# Substitutions in a nanobody against a lichenan-specific enzyme IIB

The target is the lichenan-specific enzyme IIB component of a bacterial phosphotransferase system.

Target sequence: MKILLVCAGGMSTSLVMKKIRAAFGEDEADWSVNADSVENLEQIIDDYDVVLLGPQIGYKKNQLLEMAKEKNKPLDVINSMDYGMGNGINILKQIKKMINK

Starting nanobody, numbered sequentially along the chain: QVQLQESGGGLVQTGGSLRLSCKASGRTSRISAMAWSRQAPGKQREFVASINVDVGYTYYSGSVKGRFTVSRDNAKETVYLQMNDLKPEDSAVYYCAADEVSYAFGSDDDYDYWGRGTQVTVSS

Predicted structure:
Amino acid sequence: MKILLVCAGGMSTSLVMKKIRAAFGEDEADWSVNADSVENLEQIIDDYDVVLLGPQIGYKKNQLLEMAKEKNKPLDVINSMDYGMGNGINILKQIKKMINK
Amino acid sequence: QVQLQESGGGLVQTGGSLRLSCKASGRTSRISAMAWSRQAPGKQREFVASINVDVGYTYYSGSVKGRFTVSRDNAKETVYLQMNDLKPEDSAVYYCAADEVSYAFGSDDDYDYWGRGTQVTVSS
Repeated sequence: MKILLVCAGGMSTSLVMKKIRAAFGEDEADWSVNADSVENLEQIIDDYDVVLLGPQIGYKKNQLLEMAKEKNKPLDVINSMDYGMGNGINILKQIKKMINK
Repeated sequence: QVQLQESGGGLVQTGGSLRLSCKASGRTSRISAMAWSRQAPGKQREFVASINVDVGYTYYSGSVKGRFTVSRDNAKETVYLQMNDLKPEDSAVYYCAADEVSYAFGSDDDYDYWGRGTQVTVSS
């Protein structure tokens, strides 16, 4: 699975991404976590399996959801408490629920 | 862990070219990004270029875009920096860096692994 985190830029999202990656077990051994800007999303979404919006851009969910559905890509906003606390285990659980794992 | 070894630095005339290499060794299977940064004496280290190892996207600082090209081999263990049309302001120690996540905003903040650097000197 290739996980895309979409953020507004200028944020230190690398810590949250590293927390998600640290929660990987053997079932996720070949999974990856990348981040990019919302401006690039339509051009790059086909390279990813699941898309998560950072909470700061959660207001864009409705705009982006139709495009993601047309491309058969699950898209949702990261739970804001888990994002703020860096709870990679819970964020990974959210991701697995989005892809039915 | 991951060790990074840069090579290919040296002295070159203005307008010339150099190709830097960075070989990664150790636990390289978890690397999602590799980057080049540089630091001139008395200046802050600055981002130069990066490549997303998972999907192949490349990113460049404005000062090098169109002159420098980052690339990798098929084994994803070696990253190159092709530097063309070199200028005296490109003189610096060039560092290779790697990380387990890829962040597309042209920053070397929070990269976990760093090489020791290779000197590039561009004479006028």

Nothing here has been measured at the bench: the structures and all effects on binding are computed predictions.

## 1. R30E, N52T and F105Y

Relative to the starting design, the mutant with R30E, N52T and F105Y is predicted to bind far worse. Originally, binder R30 in CDR1 lies against the like-charged target R21, binder N52 in CDR2 hydrogen-bonds to target N34, and binder F105 in CDR3 rests against target C7, G9, D36 and S37.

Glutamate should relieve the charge repulsion, but threonine may fall short of the hydrogen bond, and tyrosine brings a hydroxyl to accommodate. The mutant cannot be placed reliably on the target, so the cause stays open. The starting design remains the running best.

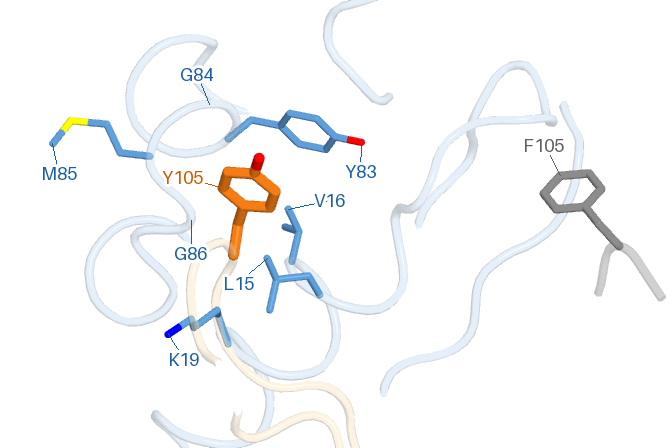
F105Y, with the mutant laid onto the earlier design's pose, showing the old side chain in gray, the new one in orange and target residues including L15, K19, Y83 and M85 in blue. The close-ups each come from a single predicted structure, whose polar contacts are dashed; the discussion ignores those that don't recur across predictions.

## 2. R30I, Y103W and F105L

With R30I, Y103W and F105L, the binder is expected to hold the target far less firmly. Binder Y103 in CDR3 sits against target T13 and A35, where tryptophan may be too bulky, while leucine at 105 gives up a flat aromatic face and isoleucine at 30 removes the charge beside target R21. No dependable complex emerges to separate these effects, and none of the substitutions is kept.

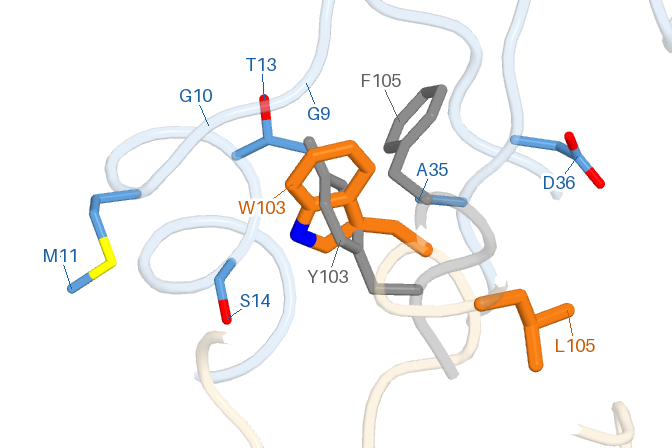
Y103W and F105L, with target residues including G9, T13, S14, A35 and D36.

## 3. Y57R and Y103F

The Y57R and Y103F mutant looks, in the prediction, like a better binder than the running best. In CDR2, arginine at 57 keeps the tyrosine's packing against target I44 and turns its hydrogen bond with target D47 into a salt bridge. An aliphatic stem with a charged tip plausibly suits a hydrophobic residue next to an acid.

Without its hydroxyl, the ring at binder 103 trades target T13 and A35 for S14. Binder V101 gains target R21, while binder S102 loses its packing with target N34, and binder F105 with target D36 and S37. Either substitution could account for the gain, and both go forward.

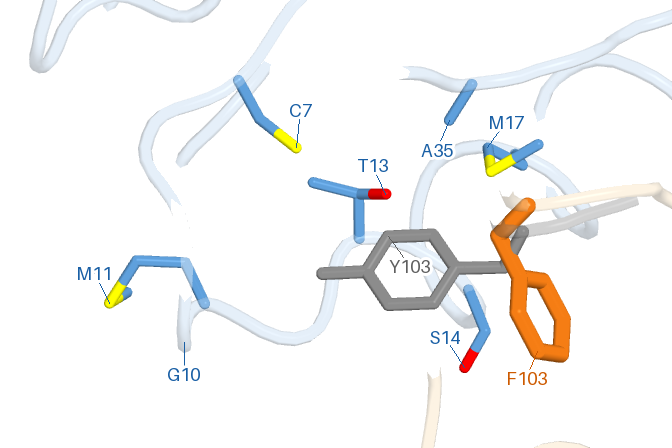
Y103F, with target residues including T13, S14, M17 and A35.

## 4. D54Q and R57W

In the computational screen, D54Q with R57W is predicted to weaken binding. Binder D54 touches target S32 and hydrogen-bonds to target N34, whereas the longer glutamine finds no lasting partner. Tryptophan at 57 covers target Q43 and I44, but offers target D47 only a hydrogen bond in place of the salt bridge.

Binder V55 also exchanges target Y48 for K2, and binder F105 regains target S37. The added packing apparently fails to repay the lost polar contacts, and the running best stands.

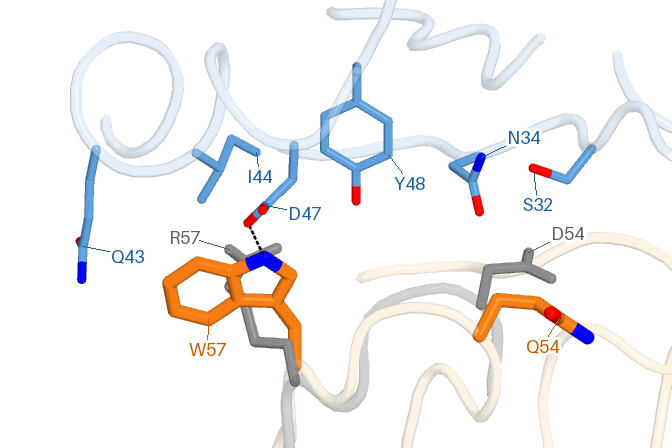
R57W and D54Q, with target S32, N34, Q43, I44, D47 and Y48.

## 5. V101I and S102D

Introducing V101I and S102D sharply lowers the binder's predicted affinity. In CDR3, V101 nestles against M17, K18 and R21 on a target helix, and the backbone of binder S102 hydrogen-bonds to V33 and A35 on a target strand.

Such backbone pairing needs a close approach, which extra bulk or a carboxylate shielded from water could spoil. That is only an inference, since the mutant has no trustworthy docked structure. Both substitutions are dropped.

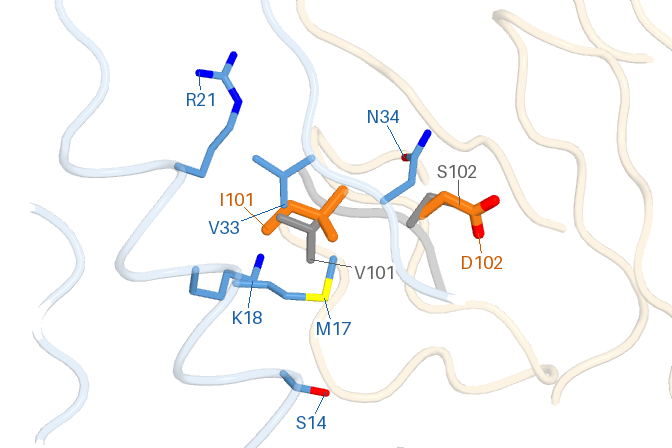
V101I and S102D, with target S14, M17, K18, R21, V33 and N34.

## 6. S32E and D112E

S32E with D112E: a much worse binder, by prediction. Binder S32 in CDR1 only grazes target S32 and N34, and glutamate makes fuller contact with that target serine. In CDR3, lengthening D112 to glutamate loses the salt bridge to target K18 despite preserving the charge.

CDR2 is affected too. Binder D54 lets go of target S32 and N34, and binder V55 of target Y48, although binder R57 gains a salt bridge to target D36. The larger residue at binder 32 may be displacing its neighbours. Neither substitution is retained.

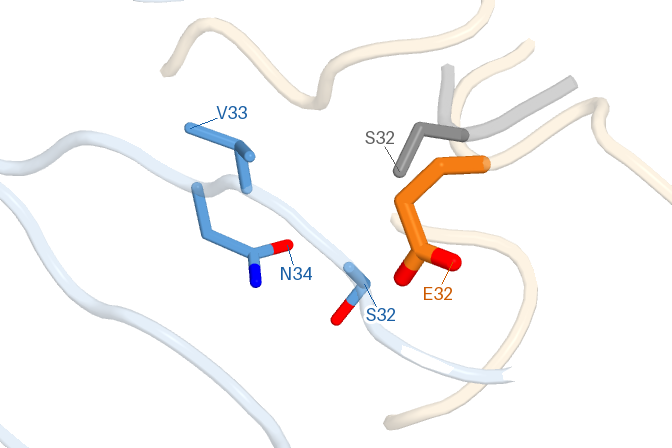
Binder S32E, with target S32, V33 and N34.

## 7. F103Y and A104G

Relative to the running best, the F103Y and A104G mutant is predicted to bind about the same. Tyrosine at 103 keeps target S14 and adds M17. Glycine at 104 preserves the backbone hydrogen bond to target A35 but loses the alanine's packing against target D36, which binder F105 now touches.

Both positions seem to allow these modest changes, though a gain and a loss could be cancelling. The running best keeps F103 and A104.

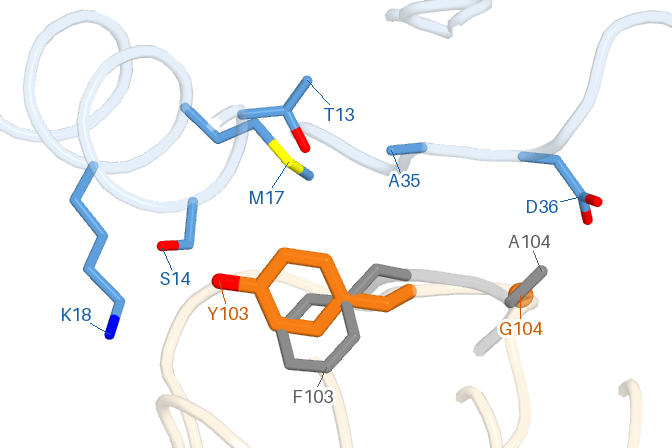
F103Y and A104G, with target residues including S14, M17, A35 and D36.

## 8. S32W and V101Y

With S32W and V101Y, the modelled binder holds the target far less firmly. Large aromatics replace a serine that just brushes the target strand and a valine already fitted against target M17, K18 and R21. Crowding is a reasonable guess, but the mutant's placement is too uncertain to show it. The running best is unchanged.

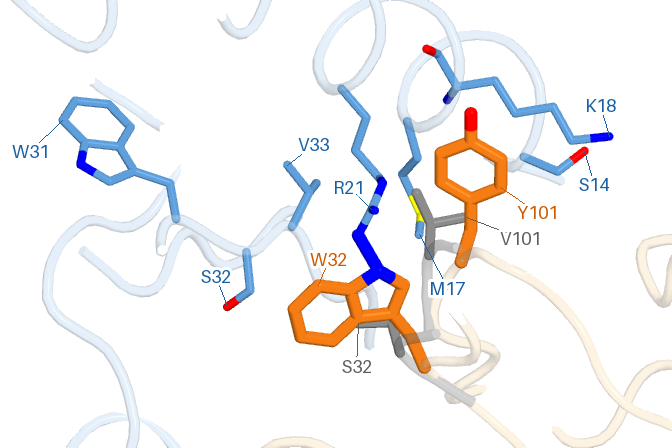
Binder V101Y and S32W, with target residues including M17, K18, R21, W31 and V33.

## 9. R57H, S102I and A104Y

The mutant carrying R57H, S102I and A104Y looks like a far worse binder than the running best in the calculation. Histidine is shorter than arginine and mostly neutral, so it is unlikely to keep the salt bridge to target D47. Binder S102 and A104 both pair their backbones with the target strand, and bulky replacements could hold CDR3 away from it. With no credible complex, the blame cannot be divided, and all are discarded.

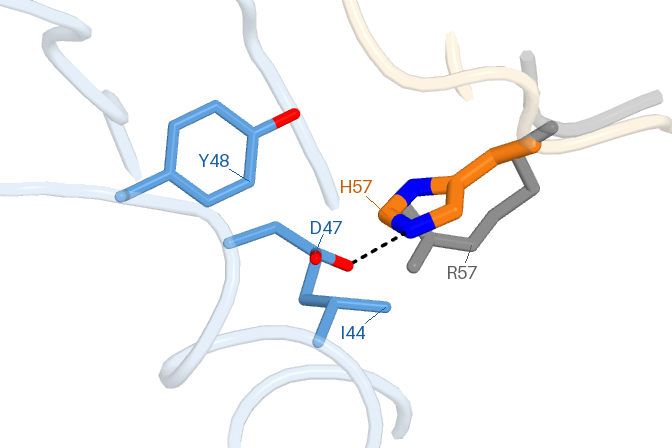
R57H, with target I44, D47 and Y48.

## 10. A33S, S102A and S107Y

The screen predicts that A33S, S102A and S107Y together strengthen binding. Alanine at 102 keeps the backbone hydrogen bonds to target V33 and A35 and adds packing against N34, while binder F105 recovers target S37. Binder 33 in CDR1 has no persistent contact as either residue, and binder 107 in CDR3 goes from none to a glancing touch on target G10.

The contacts make S102A the tempting explanation, a methyl fitting neatly beside the strand, but it is not tested alone. All three enter the running best.

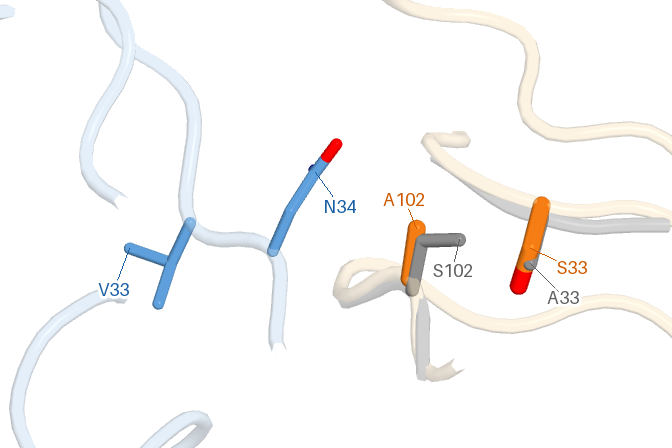
Binder S102A and A33S, with target V33 and N34.

## 11. A102P

Introducing A102P greatly decreases the computed affinity. Proline has no amide hydrogen to donate and restricts the backbone, just where binder A102 hydrogen-bonds to target V33 and A35. The mutant yields no reliable bound structure, but broken strand pairing is the natural inference. Alanine stays.

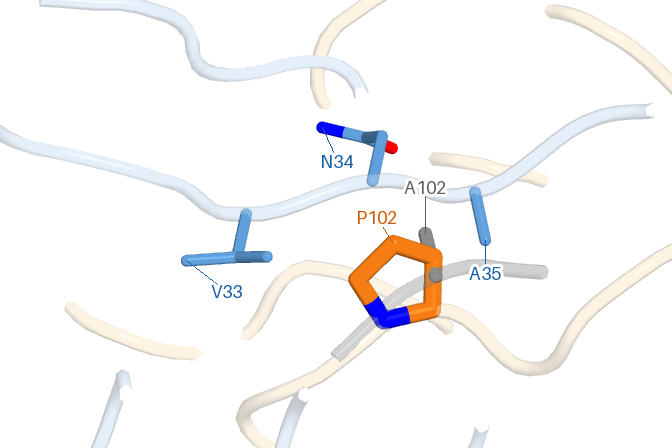
A102P, with target V33, N34 and A35.

## 12. Y107E, D110S and D112E

Y107E, D110S and D112E: essentially no change in predicted binding. Glutamate at 107 settles against target G10. Serine at 110 keeps the hydrogen bond to target S14 and the backbone hydrogen bond to K18, but loses the aspartate's bond to target S12 and its packing against S14. Glutamate at 112 only skims target K18, and binder F105 loses target S37.

The salt bridge from binder 112 thus seems dispensable, at least in this company, which casts suspicion on S32E in mutant 6. These substitutions are not carried forward.

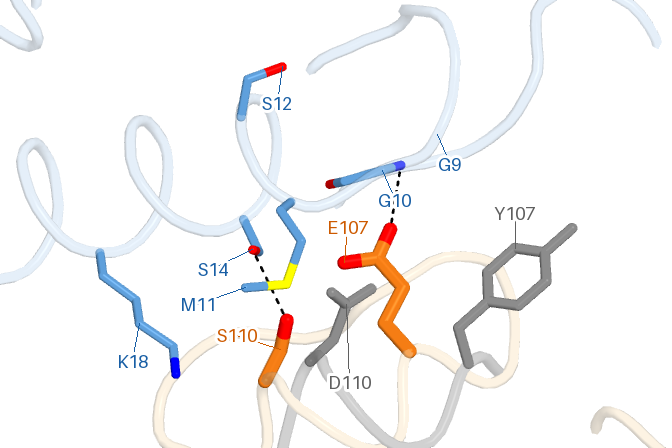
D110S and Y107E, with target residues including G10, S12, S14 and K18.

## 13. A102I

Relative to the running best, A102I is expected to bind far worse. The alanine fits against target N34 while its backbone pairs with target V33 and A35, and a branched side chain probably cannot share that space. No convincing complex is found to confirm a clash. Still, isoleucine here is damaging on its own, so it could have sufficed to sink mutant 9. Alanine is kept again.

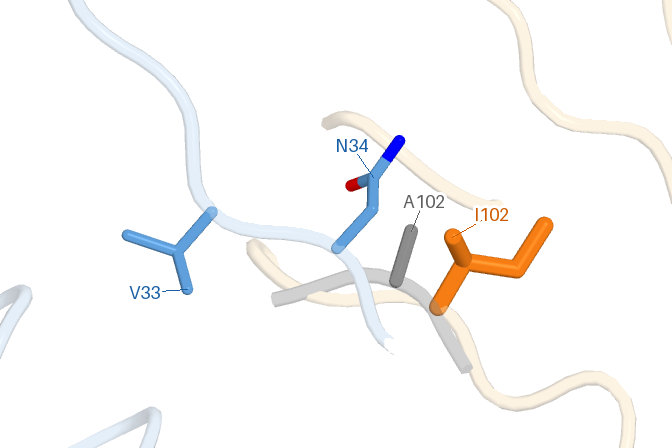
A102I, with target V33 and N34.

## 14. D54N

The D54N mutant looks like a better binder than the running best, as modelled. Asparagine keeps the hydrogen bond to target N34 but gives up the packing against target S32 and a backbone hydrogen bond to target K2. Binder V101 gains target V33, and binder R57 loses its salt bridge to target D47.

These contacts do not readily explain the improvement. Perhaps a neutral amide costs less to bury than a carboxylate, while keeping a length that the glutamine of mutant 4 exceeds. D54N joins the running best.

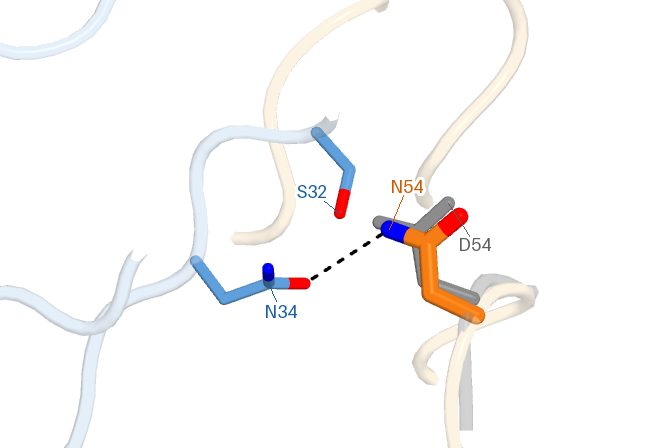
D54N, with target S32 and N34.

## 15. S32D

In the screen, binder S32D is predicted to weaken binding. The serine lightly touches target S32, and aspartate manages only faint contact with target W31, S32 and V33, while binder R30 comes off target R21. A charge with no partner at the edge of the interface may be the cost. Serine is retained, consistent with the poorer showing of the mutants carrying glutamate or tryptophan here.

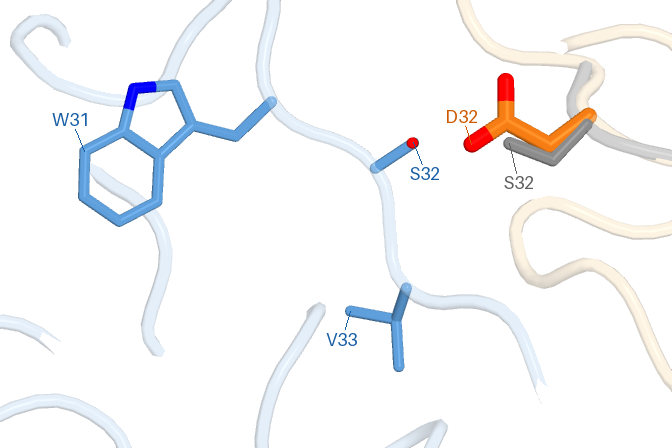
Binder S32D, with target W31, S32 and V33.

## 16. T28I and G56D

Introducing T28I and G56D leaves the predicted affinity about where it is. Neither binder 28 in CDR1 nor 56 in CDR2 engages the target consistently, before or after, which probably explains the indifference. The backbone hydrogen bond from binder A104 to target A35 drops out without an evident penalty. Neither substitution is adopted.

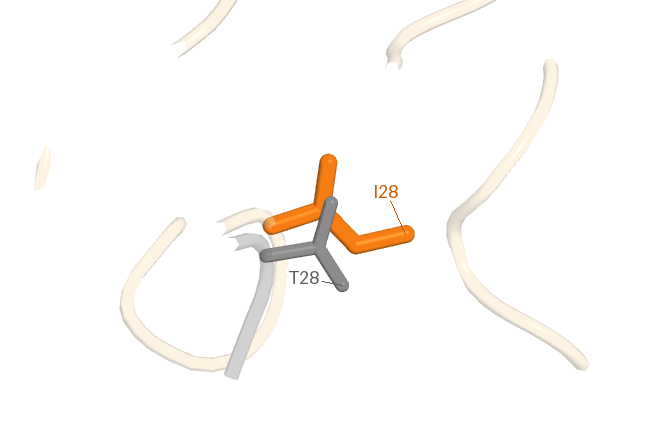
T28I, with no target residue near enough to be drawn.

## What this target wants from a binder

The best design overall is mutant 14, which carries A33S, D54N, Y57R, S102A, Y103F and S107Y. It is predicted to bind far better than the start, with a confidently modelled interface.

Final sequence: QVQLQESGGGLVQTGGSLRLSCKASGRTSRISSMAWSRQAPGKQREFVASINVNVGRTYYSGSVKGRFTVSRDNAKETVYLQMNDLKPEDSAVYYCAADEVAFAFGYDDDYDYWGRGTQVTVSS

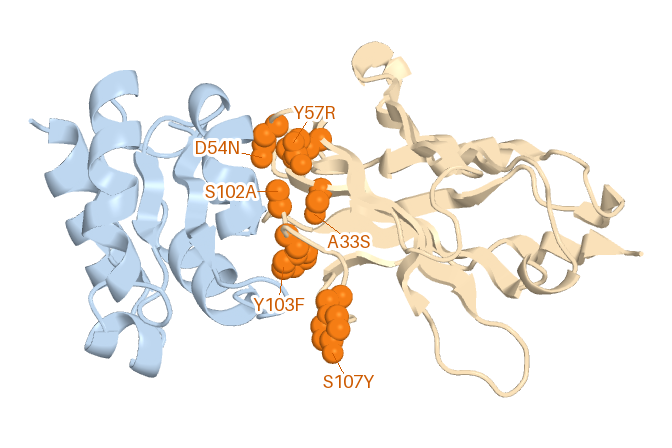
The whole final complex, with the target in pale blue, the binder in pale orange and the side chains that differ from the start as orange spheres.

The predictions favor a CDR3 that pairs its backbone with target V33 and A35 through small residues at binder 102 and 104, with alanine at both in the best design. Beside these, valine at binder 101 fits against target M17, K18, R21 and V33, and phenylalanine or tyrosine at binder 103 covers target S14. Binder D99 and D112 form salt bridges with target K18, and binder D110 hydrogen-bonds to target S14, although 110 and 112 show some latitude.

In CDR2, the favored arrangement has short amides, binder N52 and N54, hydrogen-bonding to target N34, and binder V55 against target D47 and Y48. Binder R57 lies along target I44 and ends up salt-bridged to target D36, which also hydrogen-bonds to binder Y59.

The clearest things to avoid, each predicted to weaken binding on its own, are proline or isoleucine at binder 102 and aspartate at binder 32. Larger residues at binder 101 and 104 and replacements for F105 also appear in poor mutants, but only alongside other substitutions, and F105 has no steady contact in the final model, so those warnings are less certain.